# Nanobody design review: tropinone reductase homolog At2g29370

The target is tropinone reductase homolog At2g29370 from Arabidopsis thaliana.

Target sequence: MAKRGESLRDKPKWSLEGMTALVTGGSKGLGKAVVEELAMLGARVHTCARDETQLQESLREWQAKGLQVTTSVCDVSSRDQREKLMETVSSLFQGKLSILVPNVGIGVLKPTTECTAEEFSFIIATNLESTFHFSQLAHPLLKASGSGNIVLMSSVAGVVNLGNTSIYGATKGAMNQLARNLACEWASDNIRANSVCPWFITTPSTKDFLGDKDVKEKVESVTPLRRVGEANEVSSLVAFLCLPAASYITGQTICVDGGFTINGFSLP

Starting nanobody, numbered sequentially along the chain: QLQLVESGGGLVQAGGSMRLSCAASRNVTWVYVGWHRQAPGKQRELVAKIEEGKTSYADSVKGRFTISRDNTKNTVYLQMNSLKVEDTAVYYCAAYSFVEQESYWGQGTQVTVSS

Here is the predicted structure of the unmutated complex.
């Protein structure tokens, strides 16, 4: 066995080896990037999605890379399915979970006066209720791990106005506050909680759209770094927050946005 | 998860008309939604798009094609008039969701214009 170079062995705070994780919605997009990042740092990762075919395709890819990932089918909007998923996670990880990343979210983009009661209820249940309930269900497992960590996948829409995002933004703002509450309440259980707020992010599957000249110019005009972000720029922060190196970081809401949310009015 | 399904393709004579539909599996409002096409042996190209209510078109289809949407049916349409043999291609519906941080593509529908 090659030595973990003395530099790597001398930096145990930069490894997730021995840790267990649940990432919801990990078969594509940012969730997939998070699954891969955590697994590459040594975590055993369980993930879920609704589409079994897509999960199996992603699983084959991860297995080919030598990553320790397992999957199950779960509709996170269903309370019964959330409970079943957590029973599976508890059994798989012998009652201990180090990392929870609730990542599934939905929304509509339209004027508030056009939103229906049905849309409101469904988005609240899917984004906020499910996140709250997963946190409740995971608490005994996170506590048992001795060093639990929750990262809530929020959005810049929960921090600033984007237009037409009232329901979605409200749920993401609530997640930011939930992270603060859980960080304080569960500190005595050695559980940290933070939220991450991405702006426009590209993945390999979305590059053609976010590279389109019209979308690119709009994002660049309001973003100080003058580009969209990459999926690994978000997953890197998520993984960092889970590392022992981040042990004093809790209750934070961190934007991964190229400066968008602090790029206010500029004097001439 | 979210799926886009194209329909309405087929065989049509040059000079004819055809309407393509793209149905989304649930109600979302897209930051970007559009139609692309890929002719045999060529690169996929943008045909028409709606971005935040603004429509735009490739030069090759201006005046002949019209993109529209019906938010009550979660459906985007491409009305193709005065069709030419050069319009023969597989047509793909595509969309980007800021909420999900992801793009979506349909499986495509074949349009064949015969002379």

All structures and binding effects described here are computed, not measured.

## The CDR3 loop and its CDR1 neighbor

The first variant combines Q101W and E102Q in the binder's CDR3, and it is predicted to weaken binding relative to the starting design. Binder Q101 hydrogen-bonds to the backbone of target W199 and I201, while binder E102 lies against target K28 and hydrogen-bonds to S205. The variant cannot be placed reliably on the target, so its contacts are unknown. Plausibly, a bulky indole cannot reproduce the backbone bonds of a slender amide. The starting design remains the current lead.

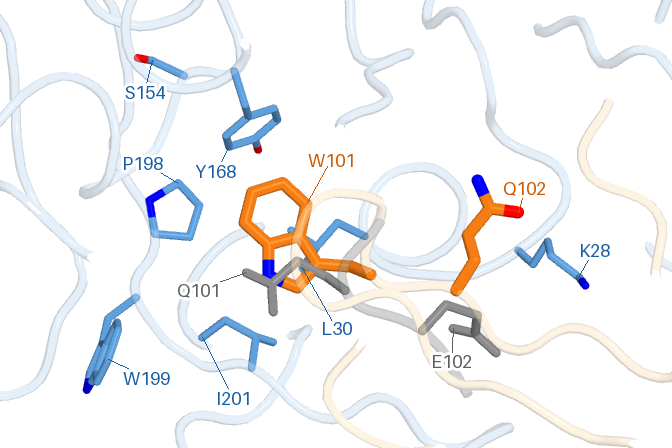
Q101W and E102Q are shown near target K28, W199 and I201, with old side chains in gray, new ones in orange and target residues in blue. In every panel, a dashed line is a polar contact in that particular model; only those that persist from model to model count as bonds in the text.

With Y96R and S103R, both in CDR3, predicted affinity falls sharply. In the current lead, Y96 rests against target F200, T206, F209 and L210, and binder S103 touches target T206 and F209 while bonding to the S205 backbone. No dependable complex emerges for the variant. Two long, charged side chains probably suit this largely hydrophobic patch poorly, though their separate effects are unknown.

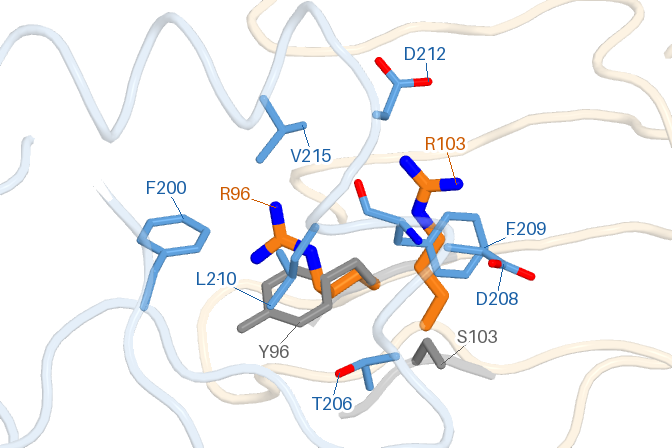
Y96R and S103R are laid onto the earlier design's pose, beside target F200, T206, F209 and L210.

Y96F on its own is expected to enhance affinity. Without its hydroxyl, the ring still meets target F200, T206 and F209, though no longer L210. Binder E100 gains a hydrogen bond to the backbone of target G107, and binder Q101 gains contact with target F200. Meanwhile, binder T29, F98 and V99 lose touch with target L109, L162 and I106, respectively. The patch may prefer a ring with no polar group to bury, or the benefit may come from the loop resettling. This variant becomes the current lead.

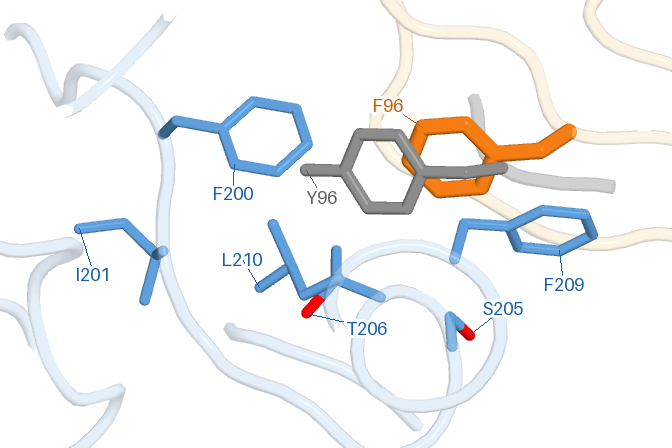
Y96F is shown among target F200, T206, F209 and L210.

Pairing Y32W in CDR1 with F96I gives a variant that is far inferior by the score. Binder Y32 and F96 both lean on target F209 in the current lead, and F96 also reaches target F200 and T206. The variant's placement is too uncertain to describe. Enlarging one ring while exchanging the other for a branched aliphatic group may spoil their shared fit around F209, and neither substitution is kept.

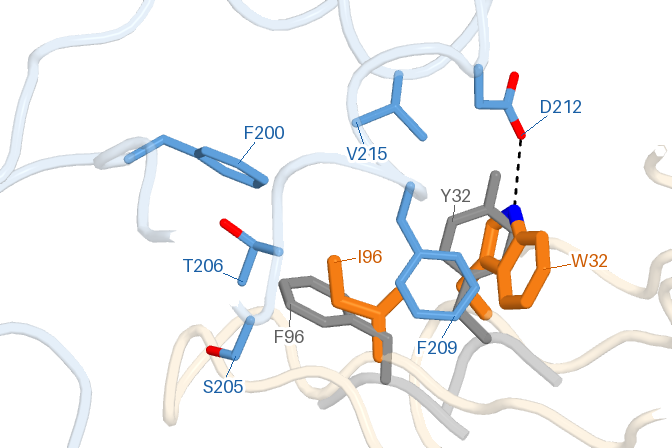
F96I and Y32W appear with target F200, T206, F209, D212 and V215.

F96L together with V99F is predicted to weaken binding greatly. Binder F96 again gives up its ring, while V99, further along CDR3, starts out nestled against target G107, T165 and Y168, with a backbone hydrogen bond to Y168. There is no trustworthy pose for comparison. Leucine may cover target F209 less well, phenylalanine may be too large for the valine's site, or both. The current lead is unchanged.

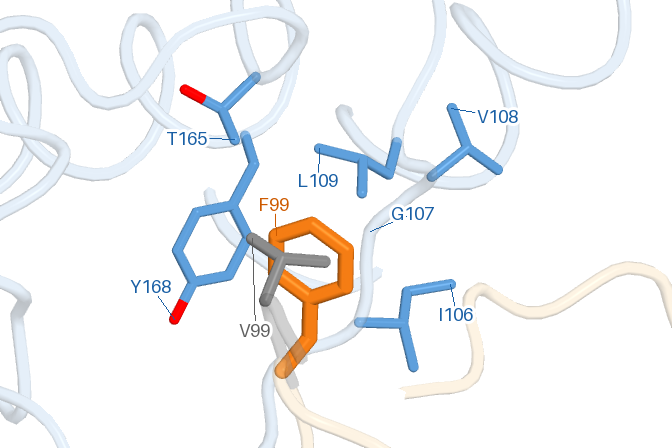
V99F is shown near target G107, V108, T165 and Y168.

When V99Y is combined with Q101W, predicted affinity drops steeply. These substitutions replace the valine beside target Y168 and the glutamine that bonds to the backbone of target W199 and I201 and touches F200. The new binding arrangement is unresolved. Crowding is a reasonable inference, since each variant with an aromatic residue at 99 or 101 fares poorly, but none isolates either position. The pair is set aside.

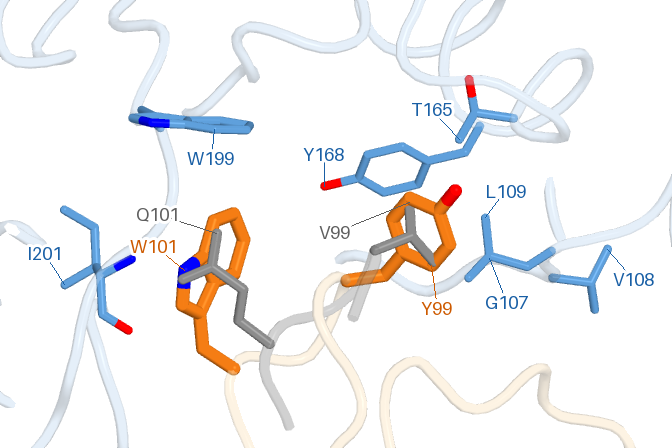
V99Y and Q101W are drawn with target G107, T165, Y168, W199 and I201.

## CDR1 and CDR2 near target E114 and D214

The next variant carries W30Y in CDR1 and E51W in CDR2, and it is predicted to strengthen binding substantially. Binder W30 only grazes target G107, whereas Y30 lies along target K110, P111 and E114 and hydrogen-bonds to E114. Binder E51 sits near the like charge of target D212, whereas W51 spreads across target D214, V215 and K218. Binder K49 also gains a salt bridge to target D214 and binder E100 settles against target G107, while binder Q1 loses its packing against target R50.

The likely advantages are a well-placed hydroxyl at 30 and a broad packing surface in place of charge repulsion at 51, although this variant cannot apportion the gain. Both substitutions join Y96F in the current lead.

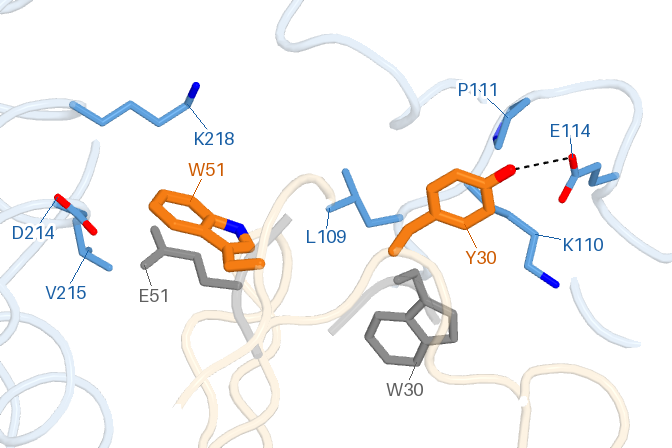
W30Y and E51W are shown with target K110, P111, E114, D214, V215 and K218.

## Around target S205 and F209

E102N with S103Y, near the end of CDR3, is expected to reduce affinity. Binder N102 keeps the hydrogen bond to target S205 but lacks the glutamate's salt bridge to target K28. Binder Y103 still touches target F209, adds D208 and bonds to S205 backbone to backbone. Elsewhere, binder Y30 gains target L109, but binder V99, E100 and W105 lose packing against target V108, G107 and F209, respectively. The missing charge pair or displacement by the larger ring could explain the decline, and the current lead stands.

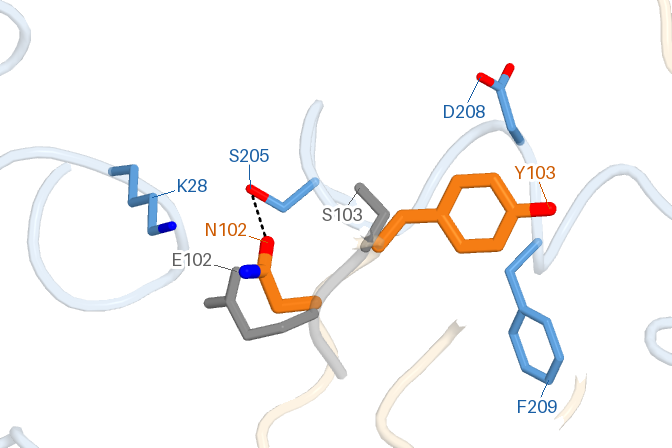
S103Y and E102N appear beside target K28, S205, D208 and F209.

With V31D in CDR1 and S103A in CDR3, predicted affinity rises. Binder V31 has no stable contact, and D31 merely brushes target L109. Binder A103 stays against target F209 but gives up the serine's bond to the S205 backbone. Binder Y30 gains target L109, binder F96 exchanges target F200 for L210, and binder W105 loses target D208. These mixed changes do not clearly explain the improvement or assign it to either substitution. Both are carried into the current lead.

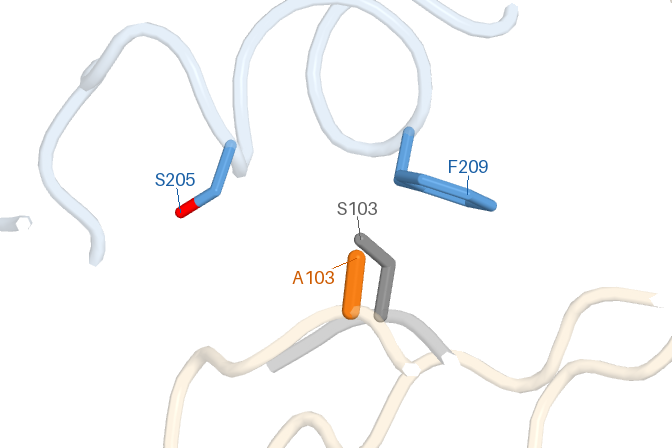
S103A is shown next to target S205 and F209.

The combination of Y32L and A103T is inferior by the score. Binder Y32 now contacts target F209, D212 and V215 and hydrogen-bonds to D212, while leucine retains only F209. Binder T103 keeps target F209 and restores a bond to the S205 backbone. In addition, binder Y30 loses packing against target E114, and binder V99 shifts from target V108 and T165 toward L109. Losing the tyrosine's reach and hydroxyl seems the likeliest cost, though threonine may contribute. Neither is adopted.

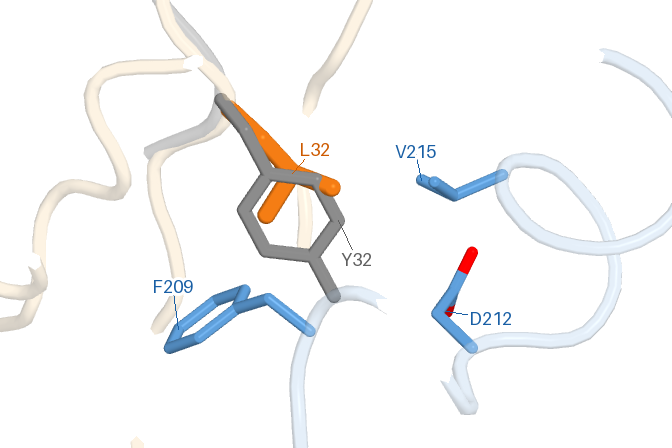
Y32L is drawn with target F209, D212 and V215.

## Target D212 and D214

K49N, a single substitution in CDR2, is predicted to weaken binding. Binder K49 lies against target D212 and forms salt bridges with both D212 and D214, whereas the shorter, neutral asparagine scarcely reaches D212. This suggests that the acidic pair favors a long, positively charged partner. The current lead keeps its lysine.

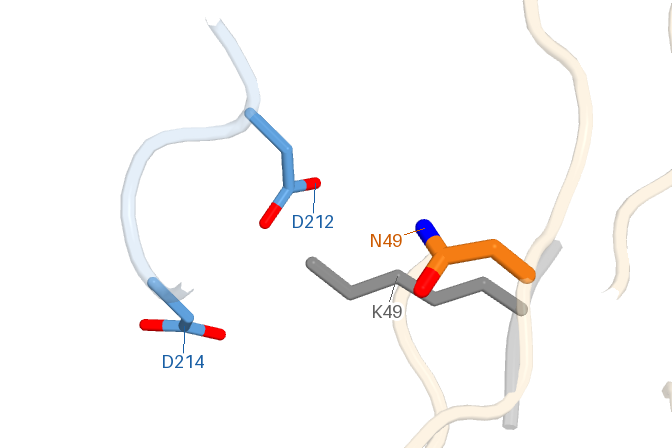
K49N is shown beside target D212 and D214.

## CDR3 along target F200, F209 and Y168

F98S leaves predicted affinity about the same. Binder F98 touches target F200 and V215, and serine keeps only F200. The ring's contact with V215 therefore appears to add little net benefit. With no clear gain from the substitution, F98 stays in the current lead.

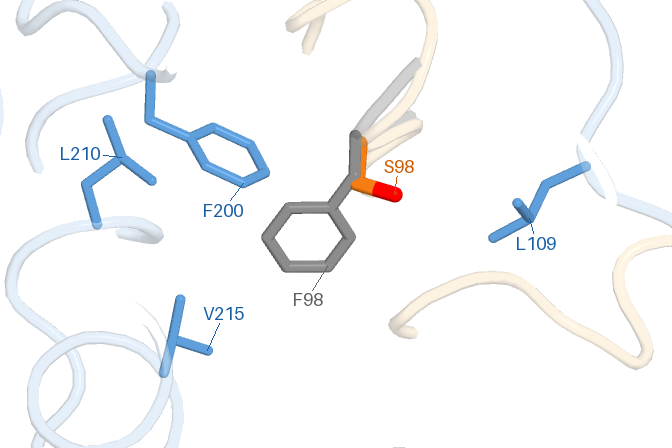
F98S appears among target L109, F200, L210 and V215.

A variant with V28I in CDR1 and A103S is roughly level with the current lead by the score. Neither side chain at binder position 28 makes lasting contact with the target. Binder S103 keeps target F209 and regains the S205 backbone bond, while binder V99 trades target V108 and T165 for L109. Alanine and serine seem similarly acceptable at 103, which cautions against crediting the earlier gain to S103A alone. The current lead is retained.

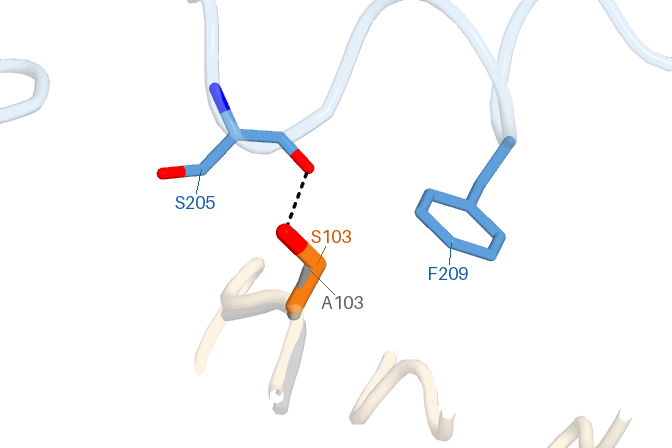
A103S is shown with target S205 and F209.

Introducing F98I and V99I together is expected to reduce affinity. Binder I98 holds on to target F200 but loses V215. Binder I99 meets target G107, V108, T165 and Y168 just as valine does, yet the backbone hydrogen bond to Y168 disappears. Binder Y30 also loses packing against target E114. Since F98S sheds the V215 contact without evident cost, suspicion falls on the extra bulk at 99, which may push the backbone out of bonding position. That effect is not isolated, and neither substitution is kept.

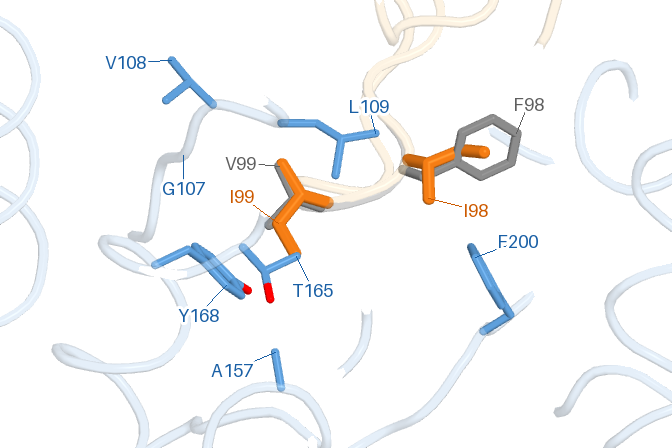
V99I and F98I are drawn near target G107, V108, T165, Y168 and F200.

With F98W alone, predicted affinity falls. The indole keeps target F200 and V215 and adds L109, but binder E100 loses its packing against target G107. As serine is tolerated at 98, the larger ring may disturb the neighboring loop by more than its added contact is worth. The current lead again keeps F98.

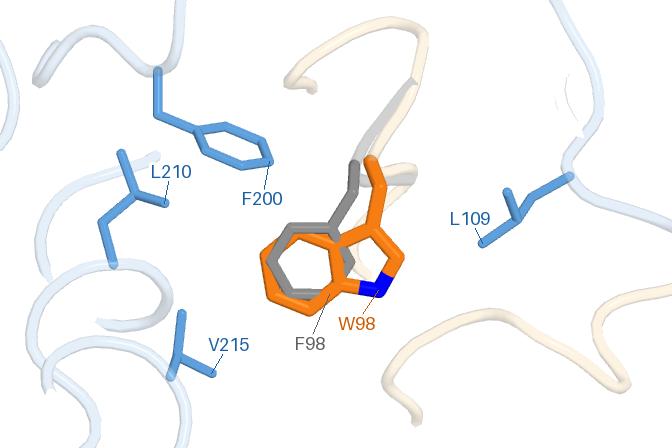
F98W is shown among target L109, F200, L210 and V215.

## CDR2 on the target helix from D214 to K218

W51N is predicted to weaken binding severely. Binder W51 covers target D214, V215 and K218, whereas asparagine makes no persistent contact. The losses spread further: binder E52 loses its salt bridge to target K218, and binder H36 and A94 both part from target F209. A neutral residue is evidently not enough at 51, so the tryptophan probably does more than remove the original glutamate's repulsion. Its packing may steady this whole side of the interface, and it is retained.

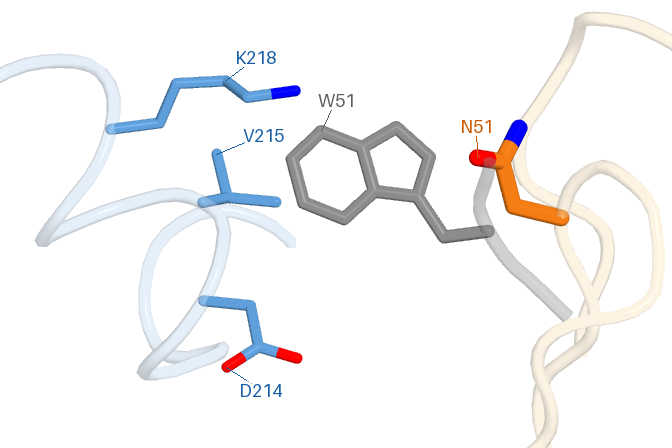
W51N appears beside target D214, V215 and K218.

## The interface as a whole

The best design overall carries W30Y, V31D, E51W, Y96F and S103A. It is far superior to the starting design by the score, and its interface is predicted with confidence.

Final sequence: QLQLVESGGGLVQAGGSMRLSCAASRNVTYDYVGWHRQAPGKQRELVAKIWEGKTSYADSVKGRFTISRDNTKNTVYLQMNSLKVEDTAVYYCAAFSFVEQEAYWGQGTQVTVSS

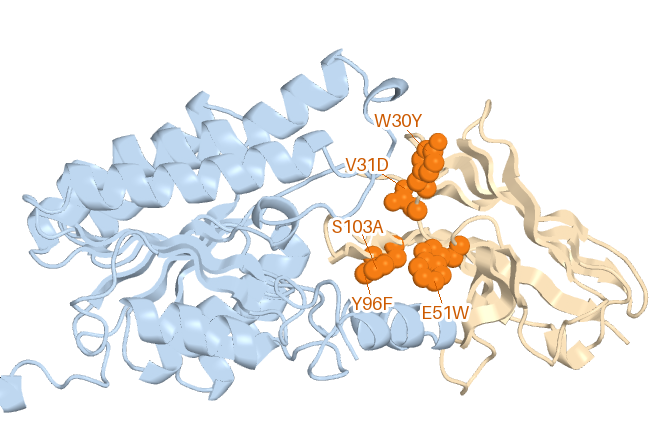
The whole final complex is shown with the target in pale blue, the binder in pale orange and the side chains that differ from the start as orange spheres.

The predictions favor a binder that surrounds target F209 with nonpolar surface and covers the adjacent helix. Binder F96 is preferred over tyrosine and shares target F209 with binder Y32, H36, A94, A103 and W105. A broad aromatic side chain at binder position 51 has the strongest support from a single substitution. Tyrosines at 30 and 32 appear well suited because they combine packing with hydrogen bonds to target E114 and D212.

Around that core, the predictions favor complementary charges: binder K49 facing target D212 and D214, binder E52 facing target K218, and binder E102 facing target K28. Only the lysine is tested alone. In CDR3, they favor a compact valine at 99, a backbone-bonding glutamine at 101 and a small alanine or serine at 103. Position 98 accepts phenylalanine or serine, while the role of D31 remains unexplained.

The predictions argue against asparagine at 49 or 51 and tryptophan at 98. Less certainly, because the evidence comes from paired substitutions, they also disfavor an acidic residue at 51, arginine or aliphatic replacements at 96, and added bulk at 99, 101 or 103.